# Side-chain preferences of a nanobody modelled against a Romboutsia helix-turn-helix protein

A helical leucine, touched by CDR1, CDR3 and the framework of the starting nanobody, marks the site on the target, a helix-turn-helix protein from Romboutsia (possibly one domain of it). All structures and outcomes here are computed, and none has been tested experimentally.

Target sequence: MGLRILKSKRALFGLTQVKVANMMGMNTKTYNLKENGRVDFSLEEVVKISKVLNLNIKEVNEIFLNLDIEN

Starting nanobody: QVQLQESGGGLVQAGGSLRLSCAASGSTSSILIMGWYRQAPGKEREQVAGIFNNGRTEYADSVKGRFTISRDNDTVYLQMNSLKPEDTAVYYCAALRYDSSGPVGLDLYWGQGTQVTVSS

Modelled complex:
Amino acid sequence: MGLRILKSKRALFGLTQVKVANMMGMNTKTYNLKENGRVDFSLEEVVKISKVLNLNIKEVNEIFLNLDIEN
Amino acid sequence: QVQLQESGGGLVQAGGSLRLSCAASGSTSSILIMGWYRQAPGKEREQVAGIFNNGRTEYADSVKGRFTISRDNDTVYLQMNSLKPEDTAVYYCAALRYDSSGPVGLDLYWGQGTQVTVSS
């Protein structure tokens, strides 16, 4: 599951789940559930977290989309 | 930029059917996902169905078996059968677009919404 990559990227920036949840405008419990795969991220949330964690399209695809986008 | 125009909403009796359409225009060649979301009064907007550029589809559990998403070029359809009062909501078309030419390449576009009302 690509959420392991999401956790790793958050940790590389030195950010706690509390801090990321605040940046996302959601409560920490909700963010924890999403990061652990219990609740899905919406597309709006995928776009927002990609900006929060400075994810490139390869990372976004590996974590969330699983598409073939190398053309 | 992408513009999305929904149509097909309306008032229908429980058990009835509606077909929503969403026409995309503008920079549509790099759309990765098109889909439908809905928002009932006082509730958060929720995903209903999505269709990926590789043909993969996804559905919310509450609509599986009743709703079908499909795509013809830059137009996406949502066939809604066996409608229930709890399906009443404003339905929004959404498109996730990727632009590889920029440093931040992921954009989400929304239509204006179309009202679906299911009476009992």
């Amino acid at each position: 599951m690509g959420l392991r990559i999401l956790k790793s990227k958050r940790a590389l920036f030195g950010l706690t789940q509390v801090k990321v949840a605040n940046m996302m405008g959601m409560n920490t419990k909700t963010y924890n559930l999403k990061e652990n795969g219990r609740v899905d991220f919406s597309l709006e949330e995928v776009v927002k977290i990609s900006k929060v964690l400075n994810l490139n399209i390869k990372e976004v695809n590996e974590i969330f989309l699983n598409l073939d986008i190398e053309n | 930029q992408v513009q999305l125009q929904e149509s097909g909403g309306g008032l229908v009796q429980a058990g009835g059917s509606l077909r929503l359409s969403c026409a995309a225009s503008g920079s549509t060649s790099s759309i990765l996902i098109m889909g439908w979301y809905r928002q009932a009064p006082g509730k958060e907007r929720e995903q209903v169905a999505g269709i990926f550029n590789n043909g993969r589809t996804e559905y919310a559990d509450s609509v599986k078996g009743r709703f079908t998403i499909s795509r013809d070029n830059d137009t996406v359809y949502l066939q809604m059968n066996s409608l229930k009062p709890e399906d009443t909501a404003v339905y929004y078309c959404a498109a996730l677009r990727y632009d590889s030419s920029g440093p931040v390449g992921l954009d989400l576009y929304w239509g204006q919404g179309t009202q679906v009302t299911v009476s009992s």

Numbering runs sequentially along each chain, without an antibody scheme. That leucine, target Leu43, meets binder Ile33, Tyr37 and Leu108, while neighbouring Glu44 forms a salt bridge with binder Arg45. CDR3 also covers target Val47, Ile57, Val60 and Leu65, and CDR2 meets the loop from Leu65 to Leu67. Each variant is built on, and compared with, the best design so far, called the incumbent.

## 1. p.Asn53Arg and p.Leu106Val

With p.Asn53Arg in CDR2 and p.Leu106Val in CDR3, predicted binding is stronger, and both are kept. Arg53 grazes target Ile69 as well as Leu67, while the smaller Val106 still rests on target Val47 and Val60. Binder Leu32 and Val104 gain contacts with target Leu67 and Ser50 respectively, though Arg56 loses its hydrogen bond to the backbone of target Asn66. Neither replacement can be credited alone.

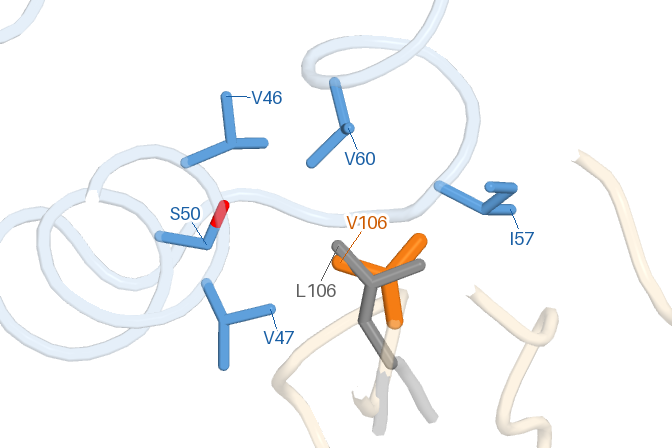
The p.Leu106Val replacement, with the old side chain gray, the new one orange, and target Val46, Val47, Ser50, Ile57 and Val60 blue. Here and below, any dashes link polar atoms that lie close in one sampled model; some don't hold up in repeat predictions, and the text doesn't count them.

## 2. p.Arg53Asp

The p.Arg53Asp variant ranks worse and is dropped. Aspartate brushes target Leu67 but no longer reaches Ile69. Its shorter reach, or its negative charge near target Asp68, may be responsible.

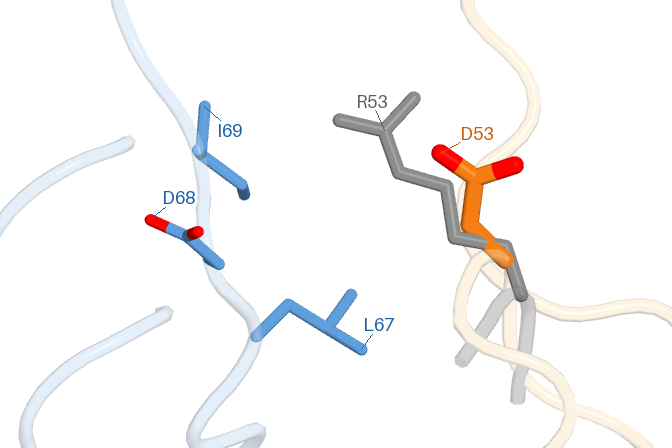
The p.Arg53Asp replacement beside target Leu67, Asp68 and Ile69.

## 3. p.Phe52Gly

In CDR2, p.Phe52Gly gives a poorer predicted binder, so Phe52 stays. The ring lies against target Leu65 and Leu67, whereas glycine only skims Leu67. This hydrophobic loop probably needs a substantial side chain to cover it.

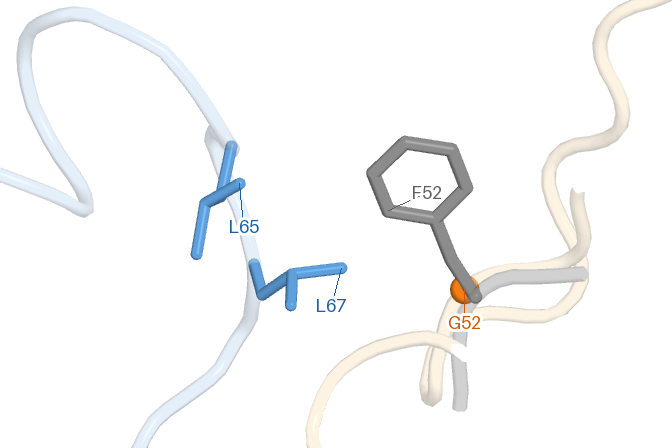
The p.Phe52Gly replacement with target Leu65 and Leu67.

## 4. p.Asp107Glu

The CDR3 replacement p.Asp107Glu leaves the ranking about the same and is not kept. Aspartate grazes target Val47 and glutamate finds no lasting partner, suggesting little role for either in this pose. Binder Tyr37 also stops packing against target Leu43.

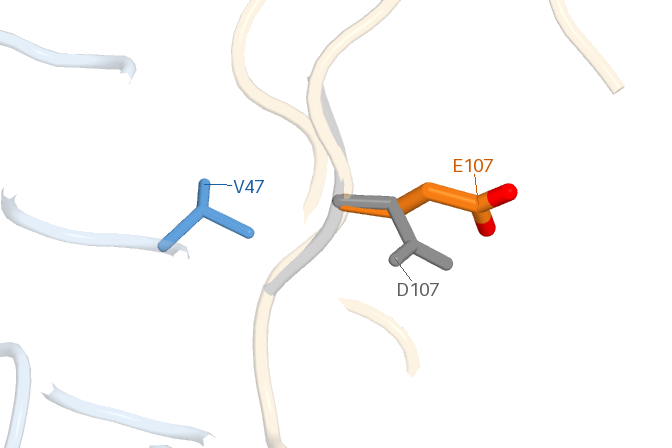
The p.Asp107Glu replacement near target Val47.

## 5. p.Gly102Ser

Predicted binding is essentially unchanged by p.Gly102Ser in CDR3, and the incumbent stands. Neither residue holds a target contact. Elsewhere, binder Val106 leaves target Val47 and Val60, and binder Glu58 approaches the similarly charged target Asp40, without evident net cost.

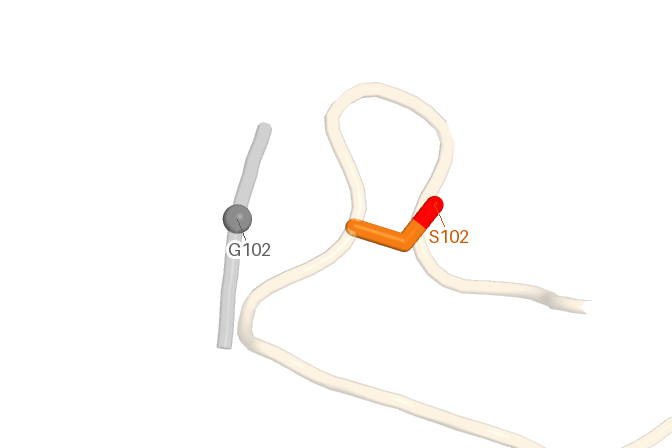
The p.Gly102Ser replacement, with the old binder overlaid on the new pose and no target residue near enough to draw.

## 6. p.Arg53Asp and p.Glu58Leu

Combining p.Arg53Asp and p.Glu58Leu in CDR2 gives a variant that comes out behind in the prediction and is discarded. Beforehand, Arg53 lightly touches target Leu67 and Ile69, and Glu58 has no regular partner. The new pose is too uncertain to interpret, although the result agrees with that of Asp53 alone.

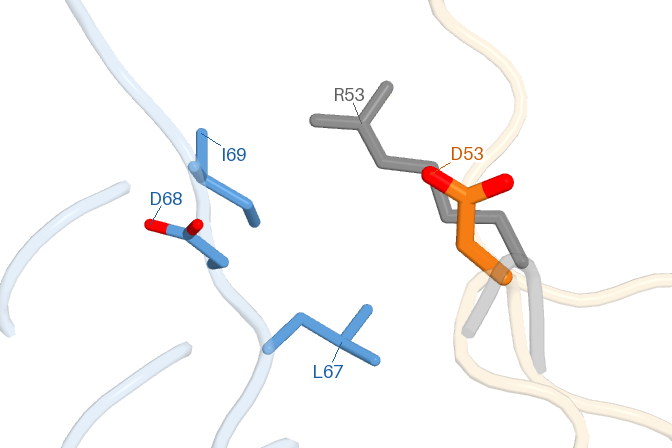
The p.Arg53Asp replacement with target Leu67, Asp68 and Ile69.

## 7. p.Tyr98Leu

The CDR3 variant p.Tyr98Leu ranks about level with the incumbent, which is retained. Leucine rests on target Ile57 as tyrosine does, so this contact seems not to require a ring. The changes around binder Val106 and Glu58 seen in variant 5 recur.

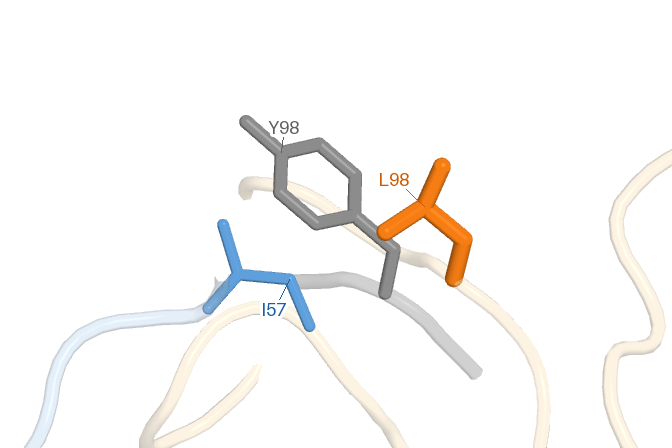
The p.Tyr98Leu replacement against target Ile57.

## 8. p.Ile33Ala

In CDR1, p.Ile33Ala yields a better predicted binder and a new incumbent. Alanine still contacts target Leu43. In the binder framework, Gln47 now meets target Ser42 and hydrogen-bonds to the Leu43 backbone, while Tyr37 shifts its packing from Leu43 to Glu44. Binder Phe52 loses target Leu67. The smaller side chain plausibly lets the target helix settle against the framework.

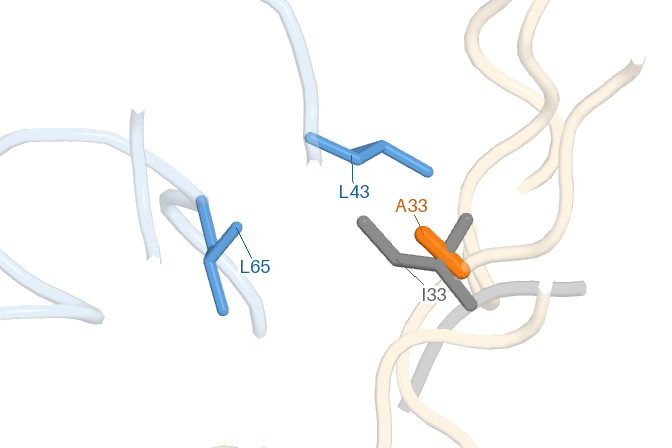
The p.Ile33Ala replacement with target Leu43 and Leu65.

## 9. p.Arg53Lys and p.Leu96Ile

Predicted binding is weaker with p.Arg53Lys in CDR2 and p.Leu96Ile in CDR3, so neither is adopted. Lysine preserves the packing that arginine now makes against target Leu67. Ile96 adds target Val47 to Leu43 and Leu65, while binder Leu108 trades Leu43 for Val47 and binder Glu58 stops packing against target Asp40. Poorer coverage of Leu43 could matter, but the replacements' effects cannot be separated.

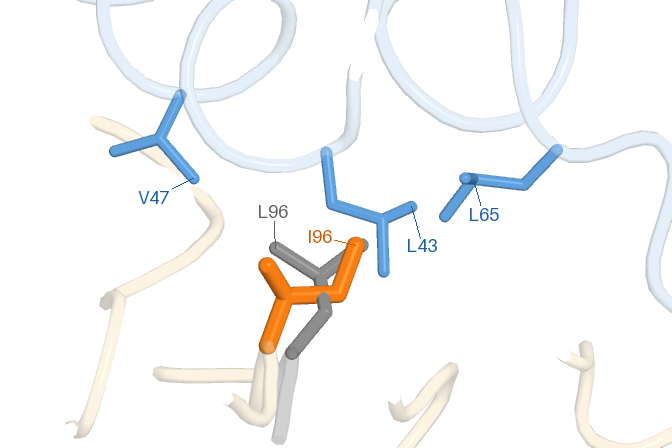
The p.Leu96Ile replacement among target Leu43, Val47 and Leu65.

## 10. p.Gly102Ser

On the Ala33 background, p.Gly102Ser comes out ahead in the prediction and is carried forward. Serine grazes target Lys51, where glycine has no steady contact, and binder Pro103 settles against the same lysine as Val106 loses target Val60. Serine may favor a loop shape that helps here but offers no advantage in variant 5.

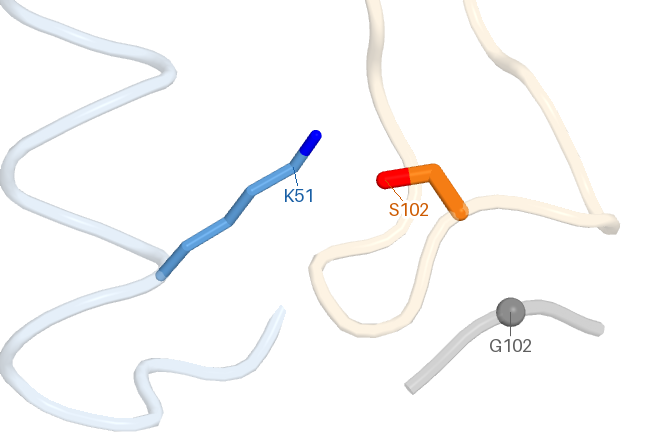
The p.Gly102Ser replacement near target Lys51.

## 11. p.Asp107Glu

With Ser102 in place, p.Asp107Glu ranks about the same and is left out. Aspartate only brushes target Val47 and Lys51, while the longer glutamate forms a salt bridge with Lys51. That pairing perhaps gains little over leaving both charges in water.

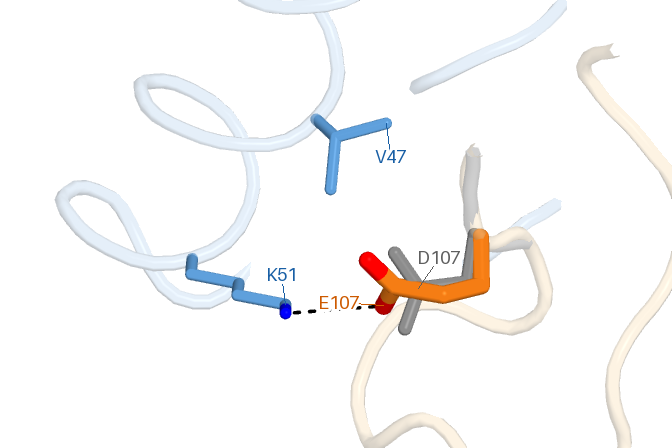
The p.Asp107Glu replacement with target Val47 and Lys51.

## 12. p.Glu58Leu and p.Asp107Glu

Together, p.Glu58Leu and p.Asp107Glu make no clear difference to predicted binding, and the incumbent remains. Leu58 keeps the contact with target Asp40 while removing a like-charge pairing, and Glu107 again bridges to target Lys51. Both look favorable, so the contacts do not explain the tie.

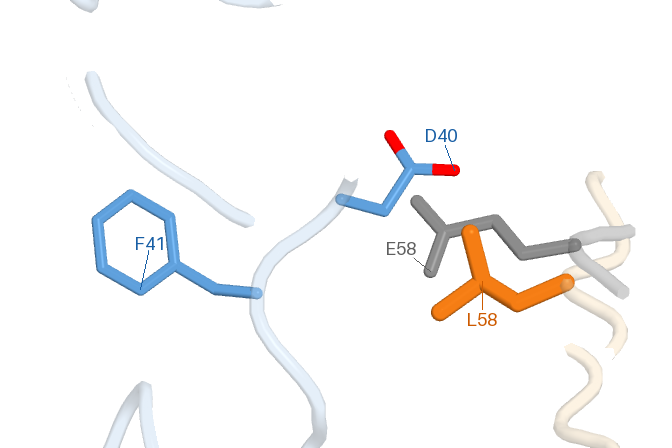
The p.Glu58Leu replacement beside target Asp40 and Phe41.

## 13. p.Phe52Tyr

The p.Phe52Tyr variant is a comparable predicted binder and is not adopted. Either ring covers target Leu43 and Leu65, suggesting that the hydroxyl is tolerated but adds little. Binder Asp107 also gains a salt bridge with target Lys51.

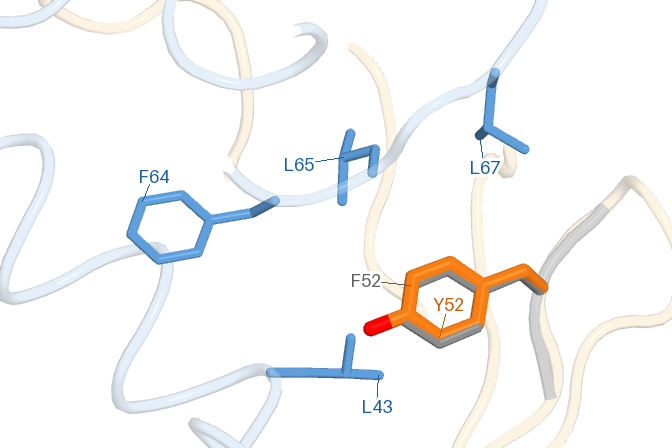
The p.Phe52Tyr replacement with target Leu43, Phe64, Leu65 and Leu67.

## 14. p.Tyr98Phe and p.Ser102Gly

The variant pairing p.Tyr98Phe with p.Ser102Gly ranks worse and is set aside. Phe98 keeps target Ile57 but loses Ile69, which tyrosine now reaches, and Gly102 gives up the light touch on target Lys51. Undoing variant 10 may explain the decline, leaving phenylalanine's share unknown.

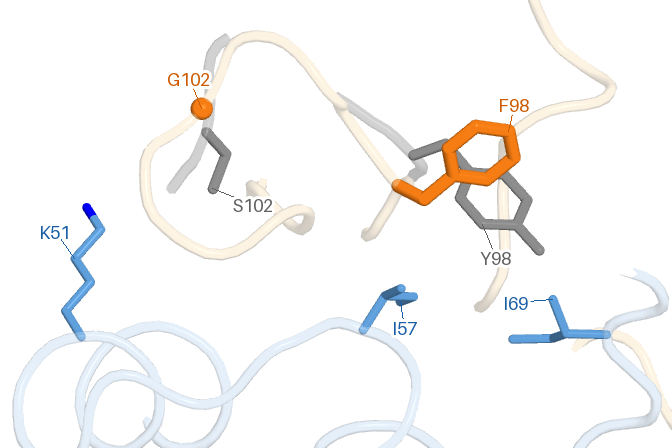
The p.Tyr98Phe and p.Ser102Gly replacements with target Lys51, Ile57 and Ile69.

## 15. p.Gly35Ala and p.Tyr98Leu

With p.Gly35Ala in CDR1 and p.Tyr98Leu in CDR3, the variant ranks better and becomes the incumbent. Alanine's methyl group meets target Leu43, which glycine scarcely reaches, and Leu98 retains target Ile57 and Ile69. Binder Leu32 gains Ile69, while Pro103 leaves target Lys51. The earlier tie for Leu98 points toward Ala35, but that background differs, so the credit remains with the pair.

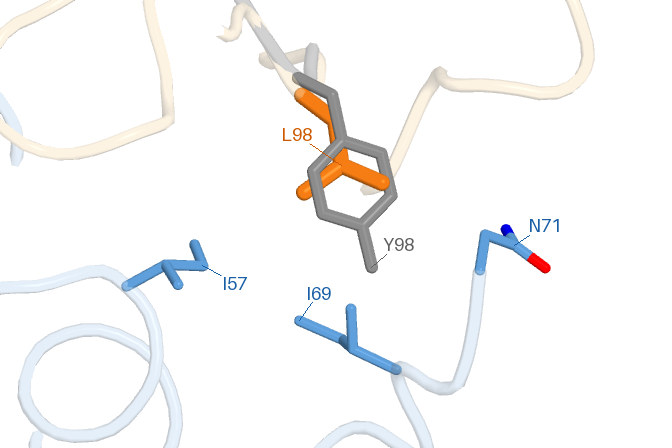
The p.Tyr98Leu replacement with target Ile57, Ile69 and Asn71.

## 16. p.Ser102Pro and p.Leu108Glu

Predicted binding is far weaker with p.Ser102Pro and p.Leu108Glu in CDR3, and both are rejected. Position 102 has no lasting contact before or after, but Glu108 abandons leucine's packing on target Leu43 and Glu44. The pose shifts: binder Leu32 and Ala35 lose their packing, while Phe52 finds target Val46 and Asn54 finds target Leu65. A carboxylate probably suits neither hydrophobic Leu43 nor acidic Glu44, although proline may also distort the loop.

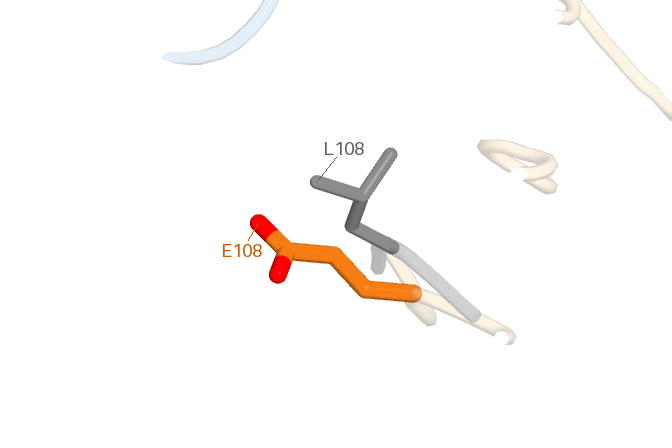
The p.Leu108Glu replacement, with the old binder overlaid on the new pose and no target residue near enough to draw.

## What the target wants from a binder

Variant 15 is the best design, ranking far above the start with a confidently predicted interface. It carries p.Ile33Ala, p.Gly35Ala, p.Asn53Arg, p.Tyr98Leu, p.Gly102Ser and p.Leu106Val.

Final nanobody: QVQLQESGGGLVQAGGSLRLSCAASGSTSSILAMAWYRQAPGKEREQVAGIFRNGRTEYADSVKGRFTISRDNDTVYLQMNSLKPEDTAVYYCAALRLDSSSPVGVDLYWGQGTQVTVSS

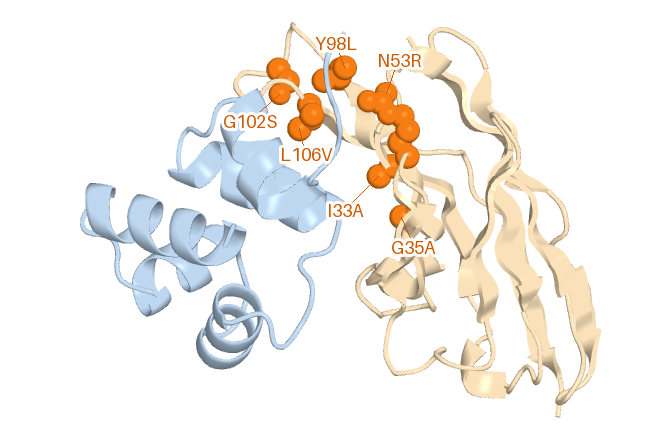
The final complex, with the target pale blue, the binder pale orange and side chains that differ from the start as orange spheres.

The predictions favor a close-fitting hydrophobic enclosure for target Leu43: small alanines at binder positions 33 and 35, leucines at 96 and 108, and an aromatic ring at 52 that also covers target Leu65. Polar contacts border it, though none is tested by replacement. Binder Tyr37 and Gln47 hydrogen-bond to the target's Ser42 to Glu44 segment, Arg45 pairs with target Glu44, and Arg56 holds the backbone of target Phe64 and Leu65.

Farther out, binder Leu32 and Leu98 provide nonpolar cover for target Ile57, Leu67 and Ile69. Arginine is favored over aspartate at binder position 53, and serine over glycine at 102 once Ala33 is present. Added salt bridges to target Lys51 bring no predicted gain. The predictions argue against removing the ring at 52, placing aspartate at 53 and, from paired evidence only, combining Lys53 with Ile96 or Pro102 with Glu108.